Designing a minibinder for a Sedimentisphaera salicampi nucleotidyltransferase domain protein

The target is a nucleotidyltransferase domain protein from Sedimentisphaera salicampi, and the sequence shown may be just one domain of it.

Target sequence: MSKLTKQQIFERLNEESKNLKKQFSVSSLGLFGSFAHNQAGEDSDIDLLVRLDKPTFRNYMGLKHHFEKEFGRKVDLVMEGTVKPRLRCKIDSEVEYAEEF

Starting binder, 64 residues: MKKYTKKEVKKILKELAKDVSDEVAKEFEEELEDYFEEIEESEELPEDIFEAAKKFIQFLSLNQ

This is the structural model for those sequences.
């Protein structure tokens, strides 16, 4: 069975945490959206809330491409600080953070 | 999905970056040049790369 699940996403994020910190400067990773609700379909995007200690274009784009290659689907990276307060409250109500960051 | 050339992407991103300070815009343009150096000039870029770059400029605008 090839269905990607919330649990599988977190297992991969936690397995890679050391590399993601070192290579892309990731300091926080949260999952929200359809995968966080266990309502994702085969074509659902992966929605991640991220914080980068070094928020360069290279780190941001590199991380996006890394996850898209790994998970085989579009990844939407939302950087902390870019979300207006009303939308941030919605995300905060559903976001689940990877524990190894 | 529309694809963009490297030249087209750079032009549009420069226009979007005019809302950030000249120092931040210059730093972004240098990173953009470095990023695209590994991509051949004739290669078309997909729209999702362009959309991701626009989100990054928005981040820069909010953090200046």

The target's site centres on a helix bearing Phe57, Arg58, Tyr60, Met61, Lys64, His65 and Glu68. Alongside lie strand residues Asp76, Leu77 and Met79, and loop residues Pro55, Thr56, Lys74, Gly81 and Thr82. The binder faces this surface with its second and third helices.

All structures and binding changes here are computed predictions, not measurements. Each mutant is built on the running best and compared with it, and mutations always refer to the binder.

Mutant 1. Problem: If A52E goes into the binder, is the predicted complex more or less stable? Solution: Much more stable. In the binder's third helix, Ala52 packs against target Met61 and Lys64. Glutamate keeps both and reaches target Tyr60, packing against it and forming a hydrogen bond. Binder Asp34 also gains a salt bridge to target Arg58. The longer reach and a negative charge near the lysine plausibly explain the gain. A52E is carried forward.

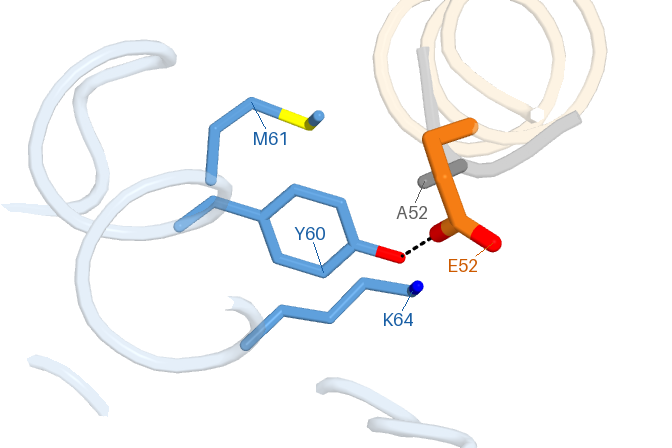
A52E beside target Tyr60, Met61 and Lys64, with the old side chain gray, the new one orange and target residues blue. The close-ups each come from a single predicted structure, whose polar contacts are dashed; a bond that most other predictions lack is treated as absent in the text.

Mutant 2. Problem: Would E37N, E51Q, F56L and L62I tighten or loosen the modelled grip on the target? Solution: Loosen it greatly. No reliable pose emerges, so only the old contacts offer clues. Binder Glu37 and Glu51 merely graze the target, and Leu62 rests on target Thr82. Binder Phe56, however, lies against target Pro55, Thr56, Phe57, Tyr60 and Met79. A smaller leucine may underfill that hydrophobic patch, though it is not tested alone. The set is dropped.

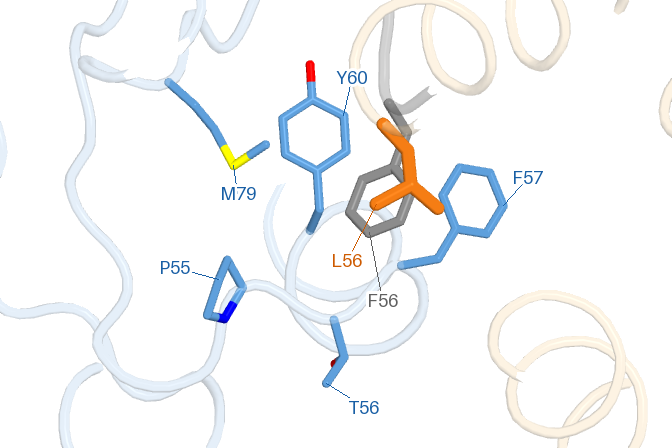
F56L with target Pro55, Thr56, Phe57, Tyr60 and Met79.

Mutant 3. Problem: If the running best acquires A25G and Q58H, which way does predicted binding move? Solution: Upward. Position 25, in the binder's second helix, has no lasting target contact before or after. In the third helix, His58 brushes target Thr82 where glutamine made no stable contact, and binder Ile49 now meets target Phe57. These small shifts do not clearly explain the gain or tell the mutations apart. Both are carried forward.

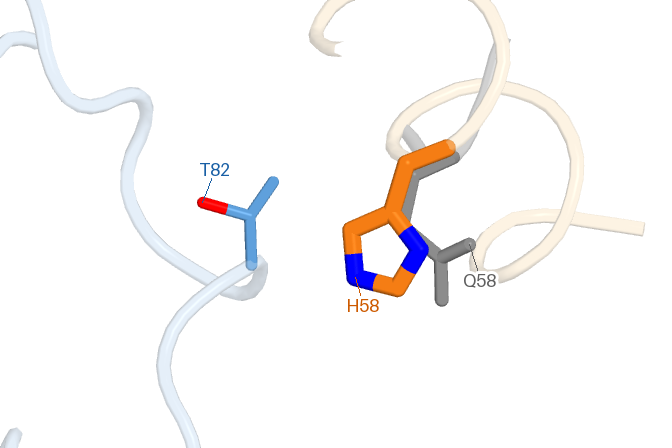
Q58H with target Thr82.

Mutant 4. Problem: Predict the consequence of S61L for target engagement. Solution: Probably no change. Neither serine nor leucine at this position in the binder's third helix stays in touch with the target, so the added hydrophobic surface appears to have no partner. Ser61 stays.

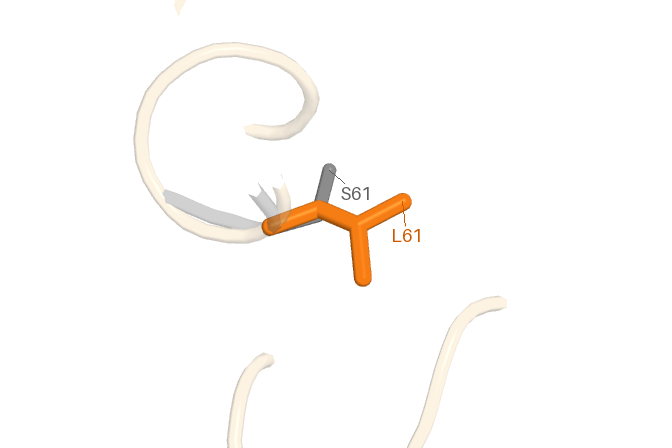
S61L, with no target residue close enough to draw.

Mutant 5. Problem: How is predicted binding affected by E31S, A53F, K55D and L62I? Solution: Very negatively, with no trustworthy pose. Binder Glu31 had packed on target Thr56 and hydrogen-bonded to the backbone of target Phe57, which serine may be too short to reach. Phenylalanine at binder position 53 could crowd that same Phe57. K55D turns the salt-bridge partner of target Asp76 into a like charge, and L62I reshapes the contact with target Thr82. Any of these could contribute, and none is kept.

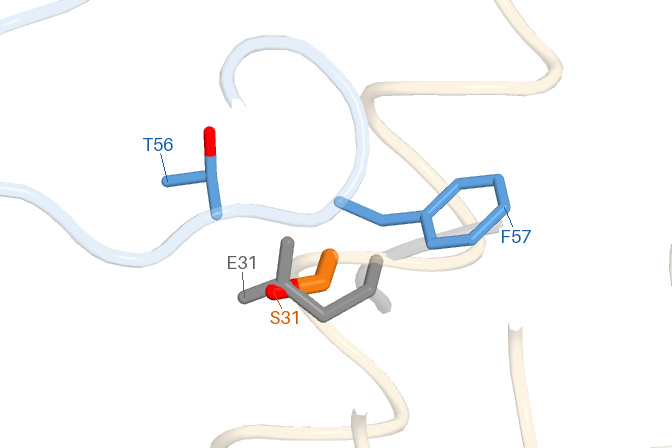
E31S with target Thr56 and Phe57.

Mutant 6. Problem: With F56M and F59Y in the binder, is the modelled complex more or less stable? Solution: Less stable. Binder Tyr59 preserves the phenylalanine's packing on target Pro55, Met79 and Thr82. Binder Met56 holds only target Phe57, giving up Pro55, Thr56, Tyr60 and Met79. This suggests that a flexible chain cannot replace the broad ring at position 56, although the tyrosine's hydroxyl could also carry a cost. Both phenylalanines stay.

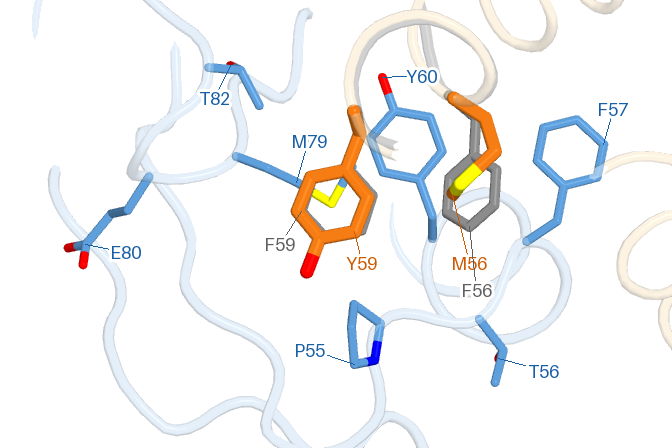
F56M and F59Y with target Pro55, Thr56, Phe57, Tyr60, Met79 and Thr82.

Mutant 7. Problem: Would D19K and E31Q tighten or loosen the predicted grip? Solution: Neither, likely. Position 19, in the binder's first helix, makes no sustained target contact with either charge. Binder Gln31 reproduces the glutamate's packing on target Thr56 and its hydrogen bond to the Phe57 backbone, suggesting that this contact needs no charge. The running best is unchanged.

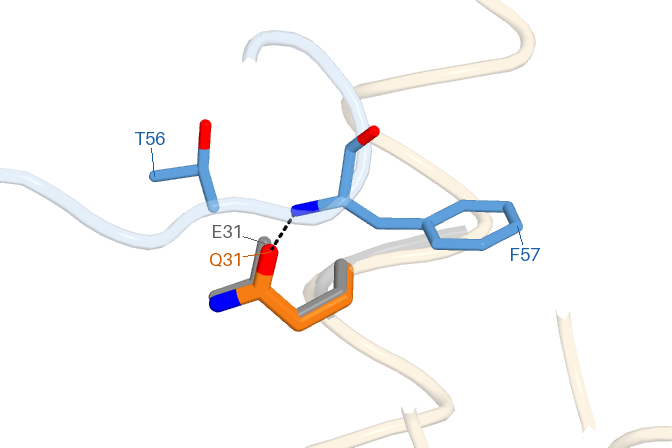
E31Q with target Thr56 and Phe57.

Mutant 8. Problem: Suppose the running best acquires L32Q, Y35F, I49T and E52F; where does computed binding go? Solution: Far downward. Binder Gln32 and Phe35 still pack on target Phe57, but Thr49 leaves it and only skims target Met61. Binder Phe52 spreads onto target Asp76 and Leu77 while giving up its negative charge and the hydrogen bond to target Tyr60. Binder Asp34 also loses its bonds to target Arg58. Wider packing apparently cannot offset these losses, though no single mutation can be blamed. All are discarded.

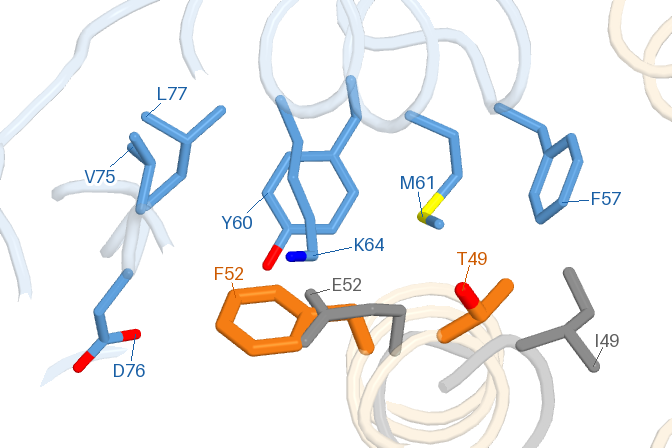
E52F and I49T with target Phe57, Tyr60, Met61, Lys64, Asp76 and Leu77.

Mutant 9. Problem: What is the predicted consequence of A53G for target engagement? Solution: Probably none. The methyl group of binder Ala53 packs on target Phe57, while glycine hardly reaches the ring. That small contact seems dispensable, perhaps because other binder residues also surround it. Ala53 stays.

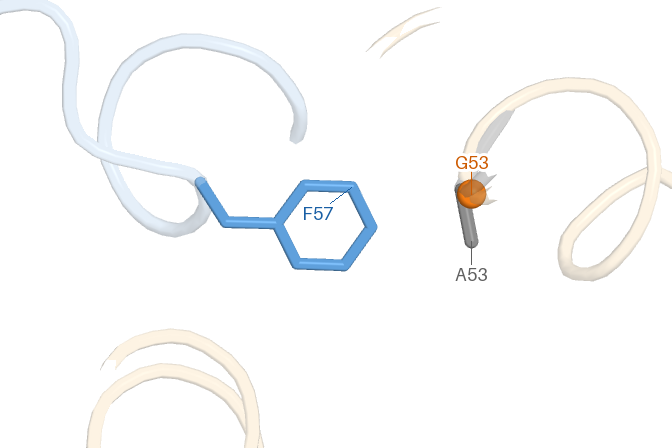
A53G with target Phe57.

Mutant 10. Problem: How is modelled binding affected by P46N and E52D? Solution: It isn't, really. In a binder loop, Asn46 gives up the proline's contact with target Met61. The shorter Asp52 no longer reaches target Tyr60 but forms a salt bridge with target Lys64, as binder Asp48 loses its own. An acid near that lysine may therefore matter more than the tyrosine hydrogen bond itself. Neither mutation is adopted.

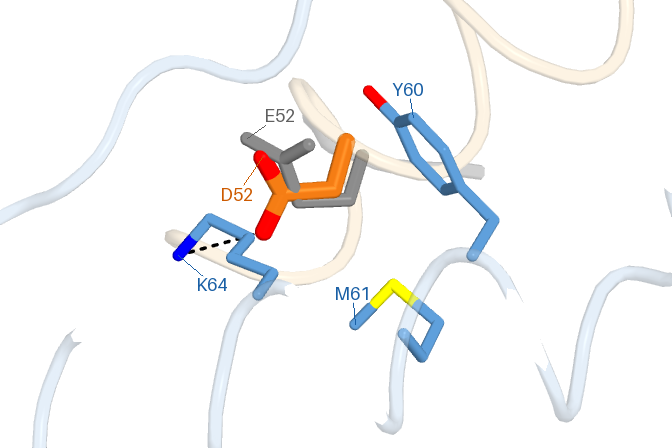
E52D with target Tyr60, Met61 and Lys64.

Mutant 11. Problem: If E31Q alone goes into the binder, is the computed complex more or less stable? Solution: About equally stable. Glutamine again keeps the packing on target Thr56 and the hydrogen bond to the Phe57 backbone. Binder Phe28 and Ile49 slip off target Phe57 at no evident cost. The running best stands.

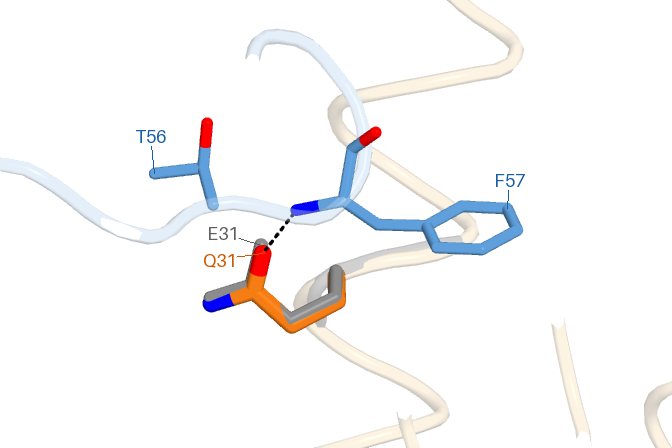
E31Q with target Thr56 and Phe57.

Mutant 12. Problem: Would E31Q, E38Q, D48E and E51R tighten or loosen the modelled grip? Solution: Tighten it. Binder Gln31 keeps the same contacts, and Gln38 trades a salt bridge with target Arg58 for a hydrogen bond. The longer Glu48 adds packing to its salt bridge with target Lys64, though it remains near target Glu68. Binder Glu52 now pairs with Lys64 too, and binder Tyr35 packs on target Arg58.

Binder Arg51, by contrast, swaps a salt bridge with target Lys74 for like-charge proximity to Lys64 and Lys74, which does not explain a gain. Better enclosure of Lys64 may outweigh it, but the credit belongs to the group. All four are carried forward.

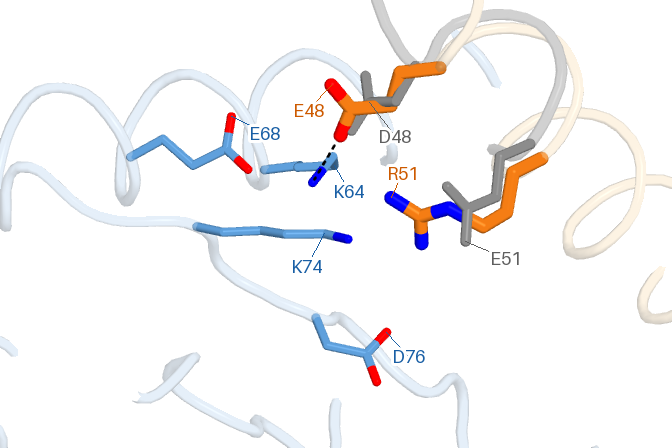
D48E and E51R with target Lys64, Glu68, Lys74 and Asp76.

Mutant 13. Problem: If the running best acquires E44V and A53G, which way does predicted binding move? Solution: Probably nowhere. Binder loop position 44 has no persistent target contact as glutamate or valine. Gly53 again draws back from target Phe57, while binder Ile49 returns to the ring, possibly compensating. Neither mutation is kept.

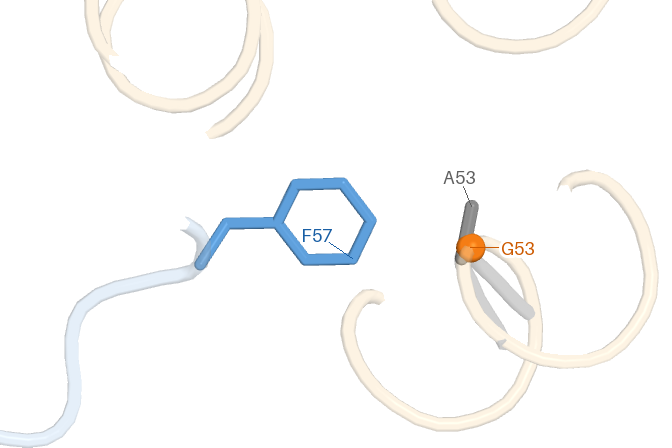
A53G with target Phe57.

Mutant 14. Problem: Predict the consequence of Q31A, E52R, K55E and F59M for target engagement. Solution: Probably much weaker engagement, and the model cannot place the binder with confidence. E52R puts a positive charge by target Lys64. K55E puts a negative one by target Asp76, removing a lysine that also hydrogen-bonded to target Tyr60 and the Leu77 backbone. Q31A deletes the polar group that held the target Phe57 backbone, and F59M removes a ring from target Pro55, Met79 and Thr82. The charge reversals are plausible but unproven causes. The set is dropped.

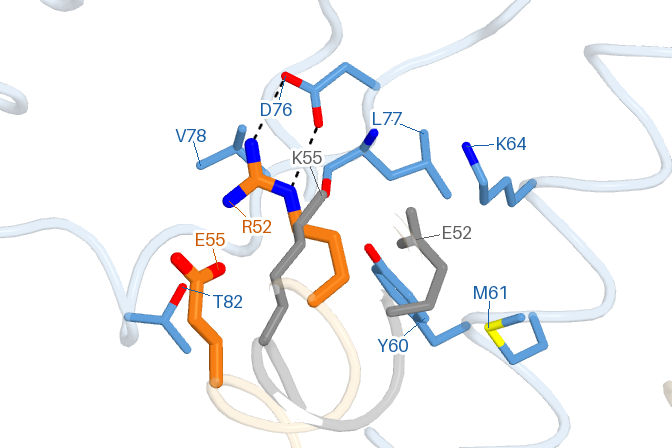
E52R and K55E with target Tyr60, Met61, Lys64, Asp76 and Leu77.

Mutant 15. Problem: How does A53G alone affect computed binding in the present running best? Solution: Hardly at all. Glycine again makes only glancing contact with target Phe57, and binder Ile49 moves onto the ring. Position 53 seems to tolerate either small residue, and alanine stays.

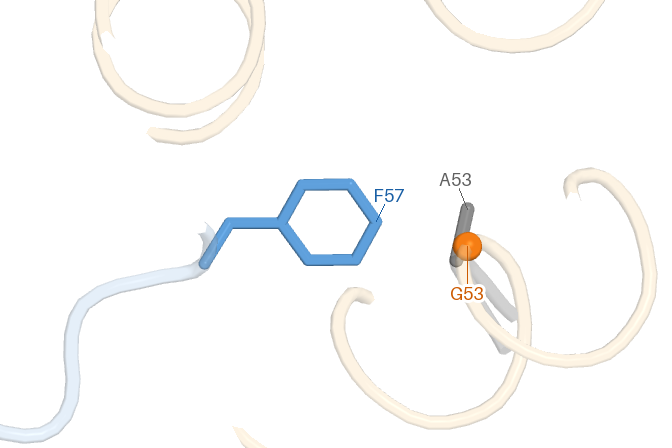
A53G with target Phe57.

Mutant 16. Problem: With E23K and F36L in the binder, is the predicted complex more or less stable? Solution: About equally stable. Both positions lie in the binder's second helix, but neither holds a target contact before or after. The reversed charge and smaller side chain appear to leave the interface undisturbed. Neither is adopted.

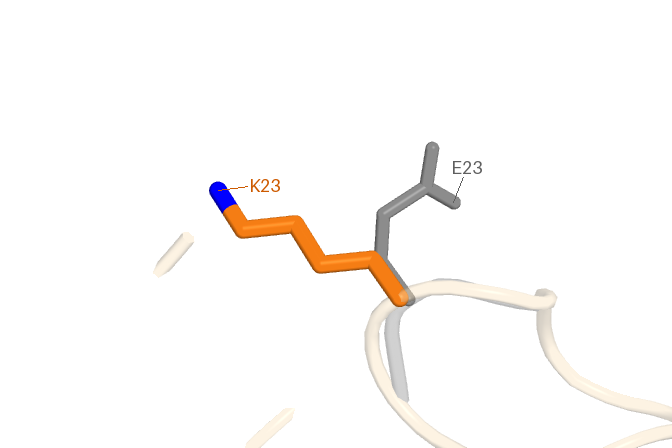
E23K, with no target residue close enough to draw.

Mutant 17. Problem: Would Q38W, E48Q, E52D and H58Y tighten or loosen the predicted grip? Solution: Loosen it. Binder Trp38 and Tyr58 still pack on target Arg58 and Thr82 respectively, but lose the hydrogen bonds that glutamine and histidine make there in the running best. Binder Gln48 gives up the salt bridge to target Lys64. Binder Asp52 keeps its own bridge but leaves target Tyr60, and binder Lys55 loses its hydrogen bonds to target Tyr60 and Leu77. Since E52D was tolerated in mutant 10, the accumulated polar losses are a likelier explanation than that mutation alone. None is kept.

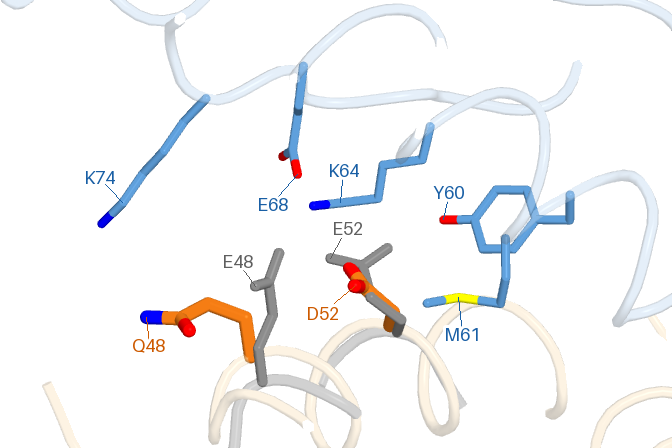
E52D and E48Q with target Tyr60, Met61, Lys64, Glu68 and Lys74.

Mutant 18. Problem: Suppose the running best acquires V9I and F50L; where does modelled binding go? Solution: Downward. Neither position, in the binder's first and third helices, has a stable target contact before or after. Binder Tyr35 loses its packing on target Arg58, but the contacts offer little explanation. Altered packing within the binder is one possibility. Both mutations are dropped.

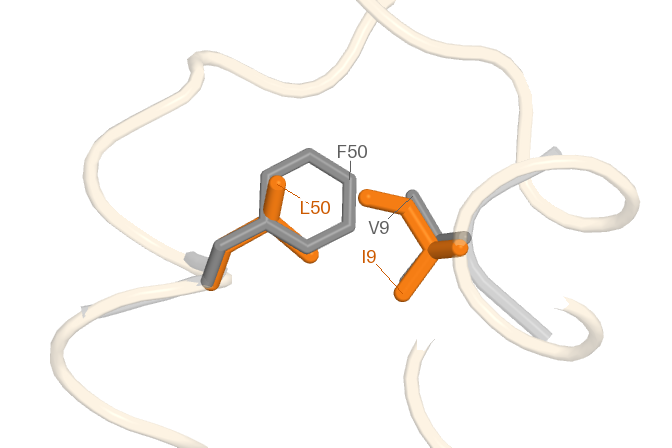
V9I and F50L, with no target residue close enough to draw.

The overall best is mutant 12, which carries A25G, E31Q, E38Q, D48E, E51R, A52E and Q58H. It is predicted to bind far better than the starting design, with a confidently modelled interface.

Final sequence: MKKYTKKEVKKILKELAKDVSDEVGKEFEEQLEDYFEQIEESEELPEEIFREAKKFIHFLSLNQ

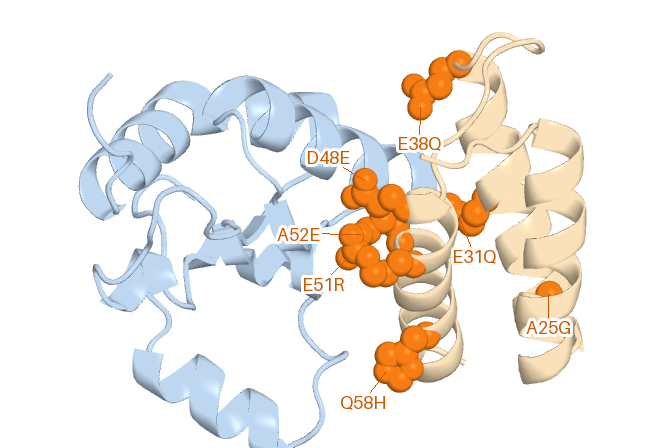
The whole final complex, with the target pale blue, the binder pale orange and side chains that differ from the start as orange spheres.

What does this target want from a binder? The predictions favor a hydrophobic centre, with binder Phe56 spanning target Pro55, Thr56, Phe57, Tyr60 and Met79, and binder Phe59 beside it. Binder Phe28, Leu32, Tyr35 and a small residue at 53 surround target Phe57, while glutamate or glutamine at binder position 31 holds its backbone.

Around that centre, they favor matched polar partners. The clearest case is an acid at binder position 52, where glutamate is the only single mutation to give a predicted gain. In the best model, binder Glu48 joins it at target Lys64, and binder Lys55 pairs with target Asp76. Binder Asp34, Glu37 and Gln38 engage target Arg58, and binder His58 and Leu62 meet target Thr82.

The changes to avoid are inferred from grouped mutations: removing the ring at binder position 56, reversing the charge at 52 or 55, shortening 31, crowding 53, and trading hydrogen bonds for bulk. Mutations away from the interface are mostly neutral in these predictions, but even conservative hydrophobic swaps there can carry a cost.